Researcher: The target is the GTP-binding protein EngB from Similichlamydia: MYNLSSLFGEIRKVCDTLSPLEDERLTRHLKKPKIVLLGRSNVGKSTLLNRLCGQQLVRSSKTPGSSQAFSVFTLGHSTLLIDTPGYGFTKAPLKQKEKWTRAWNRYLDTDDPTRIFLLLIDSKVGPKEQDLASLHWLQAKQIPFLLALTKCDRSTQRERKQWDTIWLSLDIPKASILPCSIKDASSWKRLRQAIGQTLSEVLHATH

The starting nanobody, numbered sequentially along its chain, is: DVQLQASGGGSVQAGGSLRLSCVASQNVFDLRSMGWYRQVPGSQRERVALIDDGDDGEAGSVEGRFTISRDNAKNSIYLQMNNLKPEDSAVYYCRATKRRQYWGQGTQVTVSS

In silico complex, binder last:
């Protein structure tokens, strides 16, 4: 089992980049296991990180292009955390959106066996078209991922169950679907454990 | 990572039974889900049974005629198929999910009338 206490240590920013596999500032981190955060804008990413790590990410908004880029952090001593811009409607300039899309596609097309994805989906709203496209793509590429169902304190069990048919149709195991609630501390423990297990599986497979 | 070996297929008359086996290269407790799928030429694979932690038999058990089970001591999952019909003829594949989805090579089931 991956050591959970060392996994969720201090978060320190390294850089913003369009080329996380090629950026010289990341050379010494290239083989570290990576947690890639993905989801729609306002899905609850900040709350999730606060509950997992006691910290929140700060993206530089003053650097041209940084709002539409990968933000790369070290997590403890052994792991990278890669934050992506929330997808969905955005007011970013079209040229900036196009740069991001090309960088994103290049990142996804490059094989990196050390990464896992954490896809955040609002438990009441459910999966939207961009979420489903991401899931289909992750499945087709066989990239390990977990679903964090966010804001479960704001949804009912009936509202959440309406999505179960979709998860089942995509063959997503229940163990990979982690409901998260600010009213349920054990939900965050289960998410931490699932992340640690998935990283352990990736590390074992890469050697 | 996970290698799956499916076996137990063959020819059987309608109304008969078969039990398919799938041996995993690692402990089946370490797998997140396990299932059986079937495919006839020209069609998409169809899930016929699933084990996903904490659940009873999965929907799509083919009119209640198919039952999935596992034996952790033998690192195996099974598909018990009863009251077989000619339309059940297909190649049957086992699948397991851990960090990825892993598939067995398939085993042919042929049901004659």
């Amino acid at each position: 089992m991956y050591n959970l206490s060392s996994l969720f240590g201090e978060i320190r920013k390294v850089c913003d980049t369009l080329s996380p596999l090629e950026d010289e500032r990341l050379t010494r981190h290239l083989k570290k296991p990576k947690i890639v955060l993905l989801g729609r804008s306002n899905v609850g990413k900040s709350t999730l990180l606060n509950r997992l790590c006691g910290q929140q990410l700060v993206r530089s908004s003053k650097t041209p292009g940084s709002s539409q880029a990968f933000s790369v952090f070290t997590l403890g001593h052994s792991t990278l955390l890669i934050d992506t811009p929330g997808y969905g409607f955005t007011k970013a300039p079209l040229k900036q959106k196009e740069k991001w899309t090309r960088a994103w596609n290049r990142y996804l097309d490059t094989d990196d066996p050390t990464r896992i994805f954490l896809l955040l989906i609002d438990s009441k709203v459910g999966p939207k078209e961009q979420d489903l496209a991401s899931l289909h793509w992750l499945q087709a590429k066989q990239i390990p991922f977990l679903l964090a169902l966010t804001k479960c304190d704001r949804s009912t069990q009936r509202e959440r169950k309406q999505w179960d048919t979709i998860w089942l149709s995509l063959d997503i195991p229940k163990a990979s679907i982690l409901p998260c609630s600010i009213k349920d501390a054990s939900s965050w423990k289960r998410l931490r454990q699932a992340i640690g297990q998935t990283l352990s599986e990736v590390l074992h497979a890469t050697h | 990572d996970v290698q799956l070996q499916a076996s137990g297929g063959g020819s059987v008359q309608a109304g008969g039974s078969l039990r398919l086996s799938c041996v995993a290269s690692q402990n089946v407790f370490d797998l997140r889900s396990m299932g059986w799928y079937r495919q006839v030429p020209g069609s998409q694979r169809e899930r016929v049974a699933l084990i996903d932690d904490g659940d009873d038999g999965e929907a799509g058990s083919v009119e209640g005629r198919f039952t999935i089970s596992r034996d952790n001591a033998k690192n195996s999952i099974y598909l018990q198929m009863n009251n077989l019909k000619p339309e059940d003829s297909a190649v049957y594949y086992c699948r397991a999910t851990k960090r990825r989805q892993y598939w067995g090579q398939g085993t042919q089931v042929t049901v004659s009338s």

Modeller: All structures and binding outcomes here are computed, not measured.

Researcher: What happens with Arg32 to Ser and Gln101 to Leu in the binder?

Modeller: The design comes out far behind the start in the prediction. Originally, Arg32 in CDR1 forms a salt bridge with target Glu201, hydrogen-bonds to Ser176 and Thr198, and rests against Pro173 and Ala175. In CDR3, Gln101's backbone hydrogen-bonds to target Gln142. The mutant cannot be placed reliably, and neither mutation can be blamed alone.

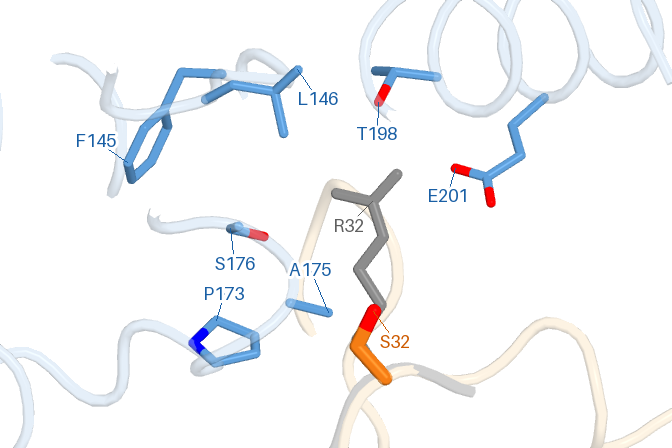
Arg32 to Ser, overlaid on the earlier pose near target Ser176, Thr198 and Glu201, with the old side chain gray, the new orange and target residues blue. These views use one predicted model apiece and draw its polar contacts as dashes; the description keeps to bonds found in a majority of the models.

Researcher: What about Asp52 to Leu with Glu58 to Ile, in CDR2?

Modeller: The predicted effect is strongly negative. Asp52 touches target Pro173 and Lys174 and hydrogen-bonds to the latter's backbone, while Glu58 only grazes target Leu168. No dependable pose emerges, but leucine's inability to make that hydrogen bond may contribute.

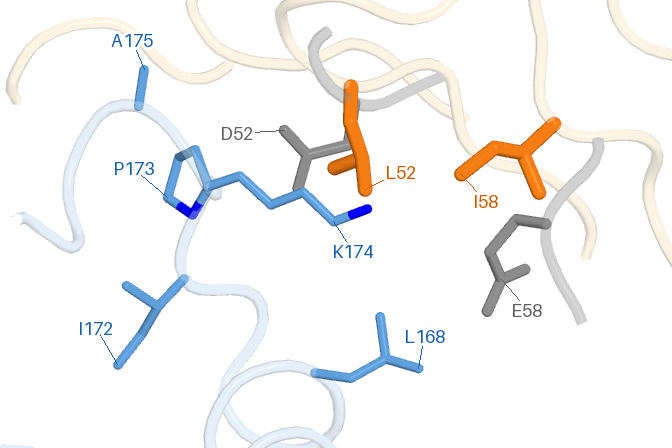
Asp52 to Leu and Glu58 to Ile, overlaid on the earlier pose near target Leu168, Pro173 and Lys174.

Researcher: And Arg32 to Phe alone?

Modeller: By the model, it is far less likely to bind than the start. Its placement is uncertain, but phenylalanine lacks arginine's charge and hydrogen-bond donors, so it probably suits this polar patch poorly.

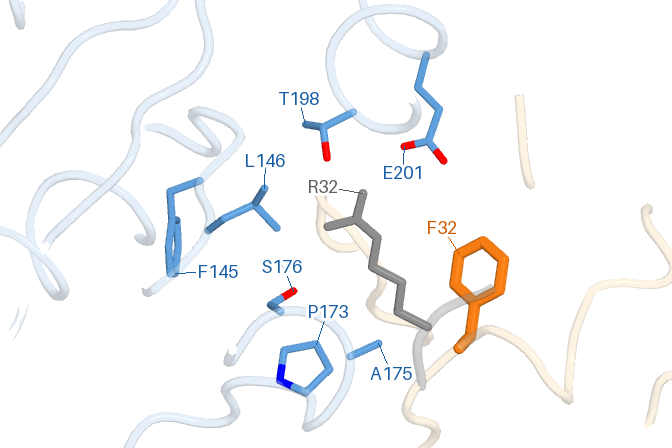
Arg32 to Phe, with target Ser176, Thr198 and Glu201.

Researcher: Suppose Arg32 to Phe comes with Ser33 to Gln?

Modeller: That underperforms the start in silico, though less severely. Ser33 originally touches target Pro173. The longer glutamine may partly compensate for losing arginine, but there is no trustworthy pose to show how.

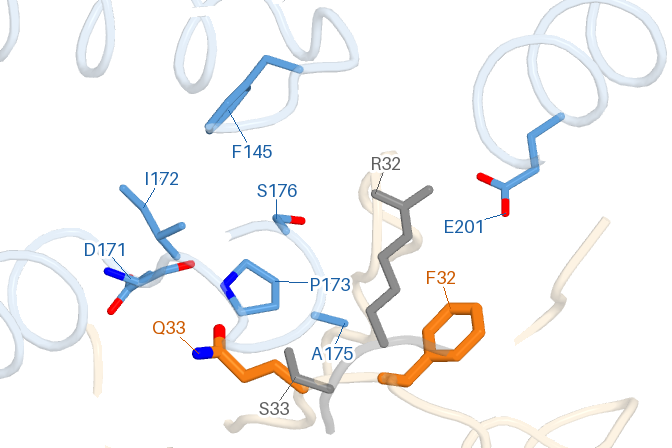
Arg32 to Phe and Ser33 to Gln, with target Asp171, Pro173 and Glu201.

Researcher: What does Asp55 to Asn do in CDR2?

Modeller: It comes out ahead in the prediction and becomes the running best. Asp55 forms a salt bridge with target Lys174, whereas neutral Asn55 makes no lasting contact. The contacts do not explain the gain.

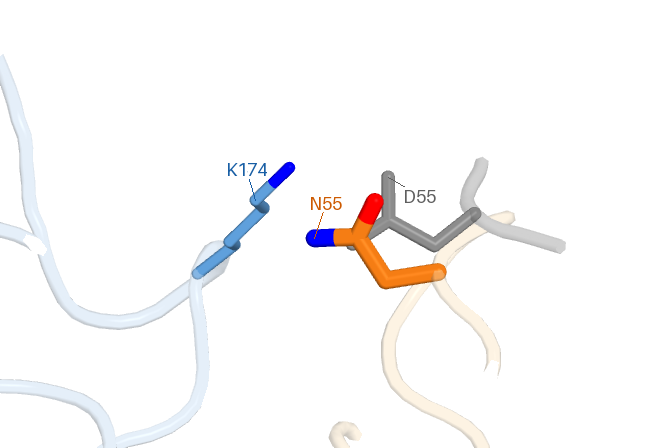
Asp55 to Asn, with target Lys174.

Researcher: Keeping Asn55, what about Asp52 to Glu and Arg99 to Tyr?

Modeller: The prediction is about level, so neither is kept. Glu52 preserves the hydrogen bond to target Lys174's backbone but leaves Pro173. In CDR3, Tyr99 lies against target Pro144, Glu201, Val202 and Ala205 as arginine does, suggesting that bulk matters more than charge there.

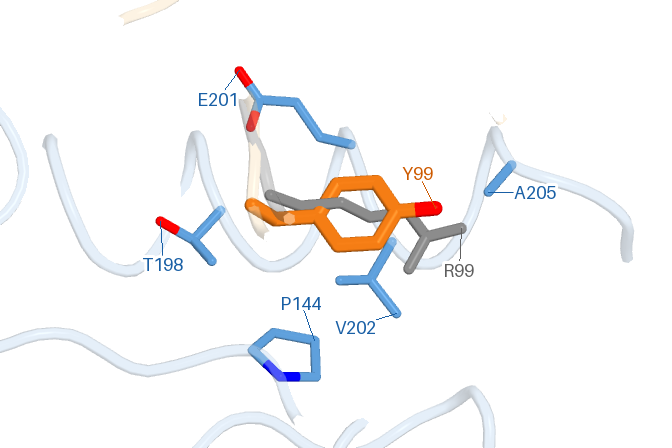
Arg99 to Tyr, with target Pro144, Glu201, Val202 and Ala205.

Researcher: How do Ser33 to Gln and Gly57 to Tyr fare?

Modeller: They greatly outperform the running best in silico, and both are carried forward with Asn55. Gln33 keeps serine's contact with target Pro173 and also reaches Asp171. In CDR2, Tyr57 meets target Leu168, where glycine has no stable contact. Binder Asp53 also settles against target Lys174, while binder Arg32 leaves target Ala175. Covering more surface, including a hydrophobic leucine, plausibly helps, but the credit belongs to the pair.

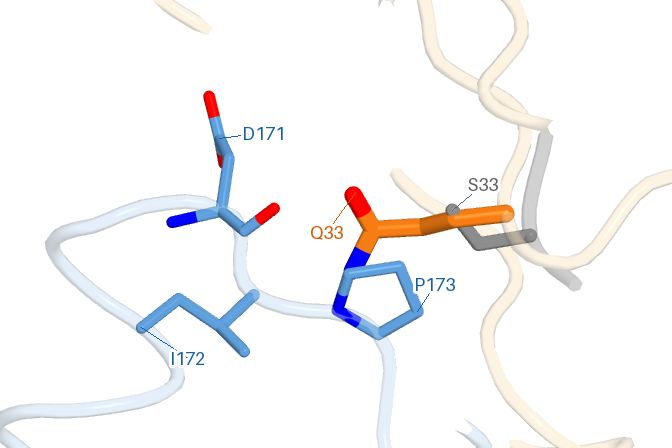
Ser33 to Gln, with target Asp171, Ile172 and Pro173.

Researcher: What about Arg100 to Leu, in CDR3?

Modeller: The predicted effect is roughly neutral, and the mutation is not kept. Arg100 touches target Gln142; Leu100 instead meets Pro144, Glu201 and Val202, its backbone hydrogen-bonding to Glu201. Binder Arg99 gains a hydrogen bond to target Ala175's backbone, but binder Arg32 loses those to Ser176 and Thr198. Gains and losses may cancel.

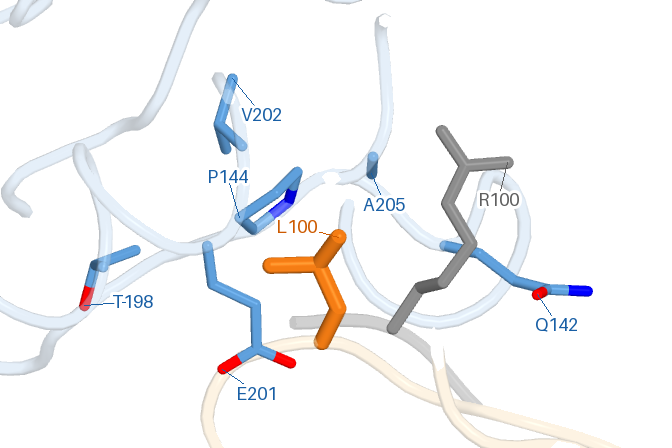
Arg100 to Leu, with target Gln142, Pro144, Glu201 and Val202.

Researcher: And Asp52 to Glu with Arg99 to Tyr, now that Gln33 and Tyr57 are present?

Modeller: The design is about as likely to bind as the running best, by the model, and is set aside. Glu52 again holds target Lys174's backbone, and Tyr99 keeps arginine's contacts except Ala205. Binder Gln33 and Asp53 lose their packing against target Asp171 and Lys174, respectively, with no evident net cost.

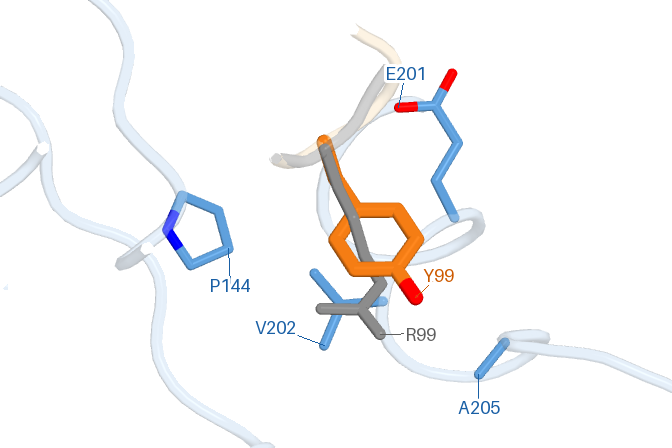
Arg99 to Tyr, with target Pro144, Glu201 and Val202.

Researcher: What does Gln101 to Glu do?

Modeller: It falls far behind in the prediction. Both residues make the same backbone hydrogen bond to target Gln142, so the contacts offer no explanation. One possibility is that the added negative charge is unfavorable near target Asp171.

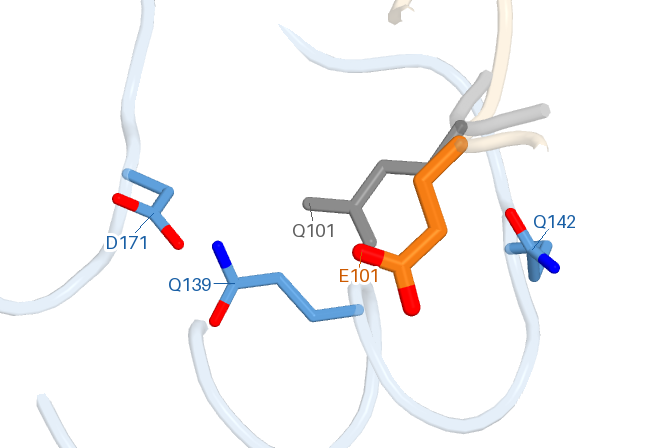
Gln101 to Glu, with target Gln139, Gln142 and Asp171.

Researcher: How does Arg32 to Phe behave in the running best?

Modeller: It underperforms heavily in silico. Phe32 has no persistent target contact, giving up arginine's salt bridge, hydrogen bonds and packing. The pose shifts: binder Lys98 and Arg99 find new contacts, while binder Arg47, Asp52 and Arg95 lose packing against target Leu168, Pro173 and Asp171, respectively. Arg32 therefore seems to help orient the whole nanobody.

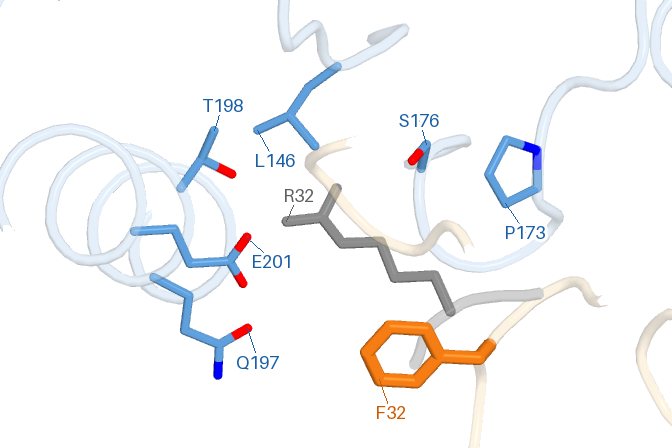
Arg32 to Phe, with target Pro173, Ser176, Thr198 and Glu201.

Researcher: What about Thr97 to Lys together with Arg100 to Leu?

Modeller: The predicted effect is large and negative. Lys97 touches target Pro173 as threonine does, and Leu100 brings the same rearrangement as before. Since Leu100 alone is neutral, the comparison points to lysine, although the contacts do not show why.

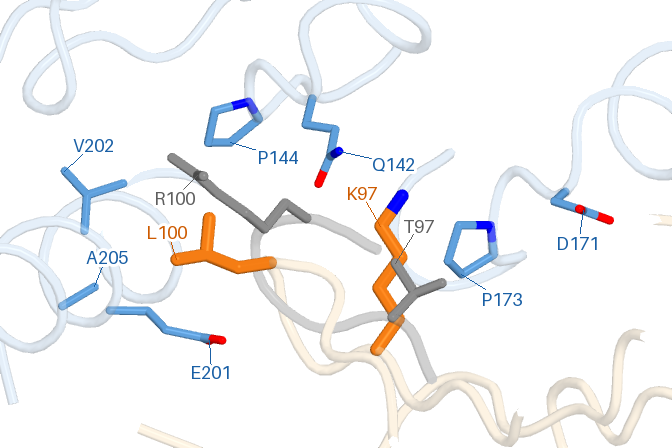
Thr97 to Lys and Arg100 to Leu, with target Pro144, Pro173 and Glu201.

Researcher: And Arg32 to Phe paired with Asp52 to Glu?

Modeller: By the model, this is less likely to bind than the running best. Glu52 retains aspartate's contacts with target Pro173 and Lys174, but Phe32 disengages and the pose moves. Binder Lys98 and Arg99 take over hydrogen bonds to target Ser176 and Thr198, apparently without fully replacing Arg32.

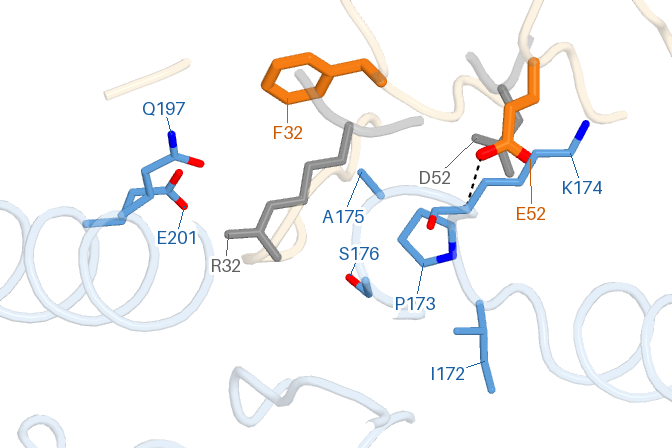
Arg32 to Phe and Asp52 to Glu, with target Pro173, Lys174, Ser176 and Glu201.

Researcher: What does Thr97 to Lys do by itself?

Modeller: It comes out far behind in the prediction. Contact with target Pro173 persists, but binder Arg32 loses its salt bridge to Glu201, and binder Arg99 leaves Ala205. That bridge survives when Lys97 accompanies Leu100, so its loss cannot explain both results. A long, charged side chain may simply fit poorly at this CDR3 position.

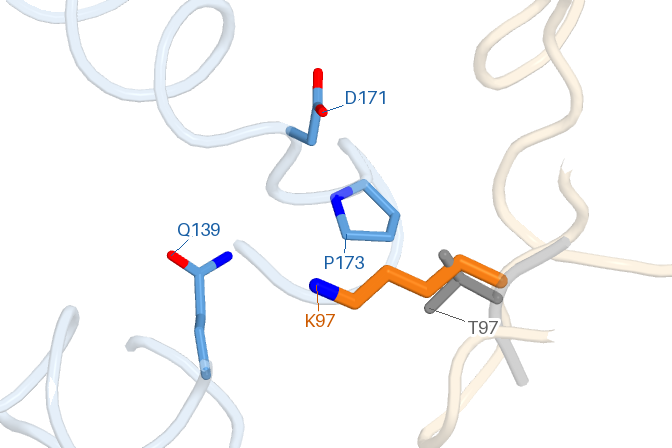
Thr97 to Lys, with target Gln139, Asp171 and Pro173.

Researcher: How about Arg95 to Tyr, also in CDR3?

Modeller: In silico, it underperforms by a wide margin. Arg95 lies against target Asp171, with a salt bridge in the starting design. The tyrosine mutant has no reliable pose; removing a positive charge beside that acid is a plausible cause.

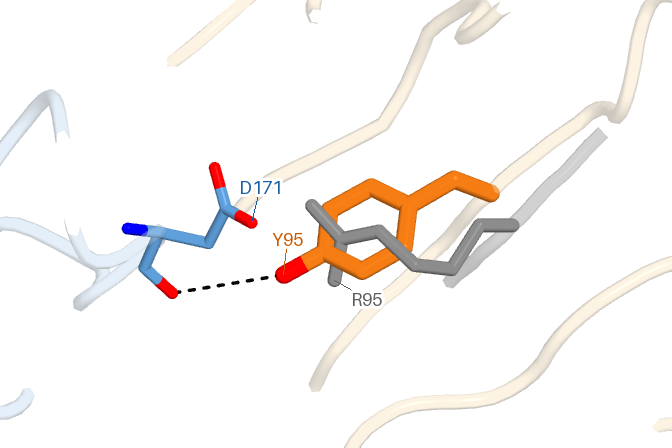
Arg95 to Tyr, with target Asp171.

Researcher: What happens with Leu50 to Ile and Thr97 to Val?

Modeller: The predicted effect is negative. In CDR2, Leu50 only brushes target Leu168 and Asp171, while Ile50 sits against Leu168. Val97 keeps threonine's contact with target Pro173. Binder Arg47 gains a hydrogen bond to target Ser169's backbone, but binder Gln33 and Asp53 lose some packing. The same losses occur in an earlier neutral design, so the cause remains unclear.

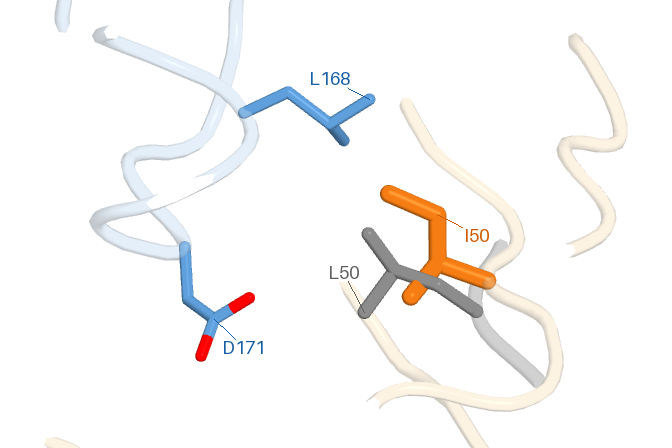
Leu50 to Ile, with target Leu168 and Asp171.

Researcher: And Gln33 to Leu with Asp52 to Glu?

Modeller: The model makes this design much less likely to bind. Gln33 and Asp52 together contact target Asp171, Pro173 and Lys174, and the mutant cannot be positioned with confidence. Glu52 is tolerated alongside Tyr99, so suspicion falls on a nonpolar Leu33 beside target Asp171, though that mutation is not isolated.

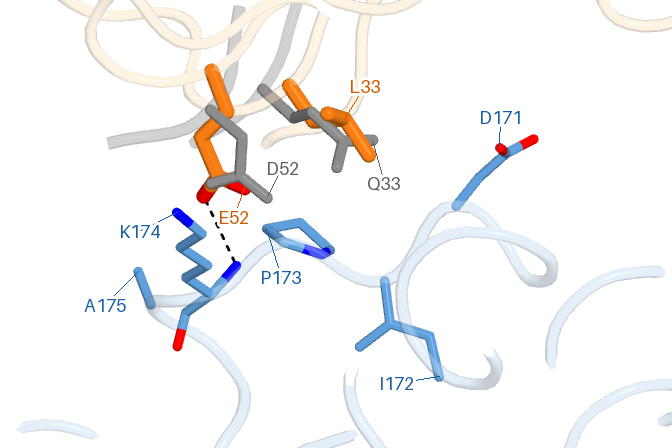
Gln33 to Leu and Asp52 to Glu, with target Asp171, Pro173 and Lys174.

Researcher: Which design is best overall?

Modeller: The one carrying Ser33 to Gln, Asp55 to Asn and Gly57 to Tyr. It comes out far ahead of the start in the prediction, with moderate confidence in its interface. Its sequence is: DVQLQASGGGSVQAGGSLRLSCVASQNVFDLRQMGWYRQVPGSQRERVALIDDGNDYEAGSVEGRFTISRDNAKNSIYLQMNNLKPEDSAVYYCRATKRRQYWGQGTQVTVSS

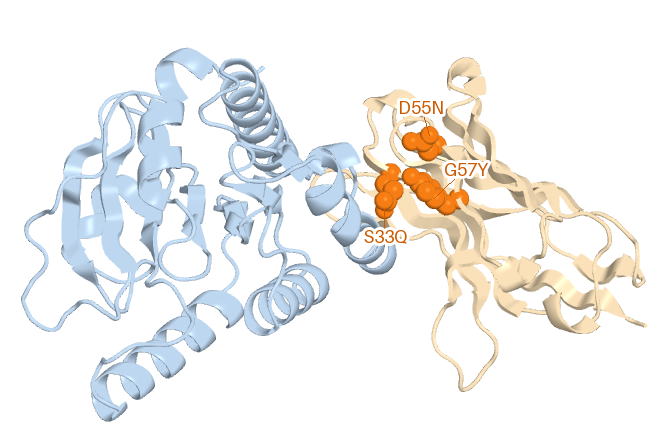
The final complex, with the target pale blue, the binder pale orange and the mutated side chains Gln33, Asn55 and Tyr57 as orange spheres.

Researcher: What does this target want from a binder?

Modeller: The predictions favor positive charges facing its acids: binder Arg32 at target Glu201, and binder Arg95 at target Asp171. Framework Tyr37 and Arg47 also engage Asp171, though neither is varied.

Around target Pro173 and Lys174, they favor a small, polar binder Thr97 and an acid at position 52 that can hydrogen-bond to the target backbone. Binder Asp53 forms a salt bridge with Lys174 in the final design, while position 55 does better as neutral asparagine. Binder Gln33 and Tyr57 are favored together, offering a longer polar side chain to target Asp171 and an aromatic ring to Leu168.

Binder positions 99 and 100 appear more forgiving, accepting tyrosine (alongside Glu52) and leucine, respectively, without gain. The predictions argue against Phe32, Tyr95, Lys97 and Glu101, and more tentatively against Ser32, Leu33 and Leu52, which appear only with other mutations.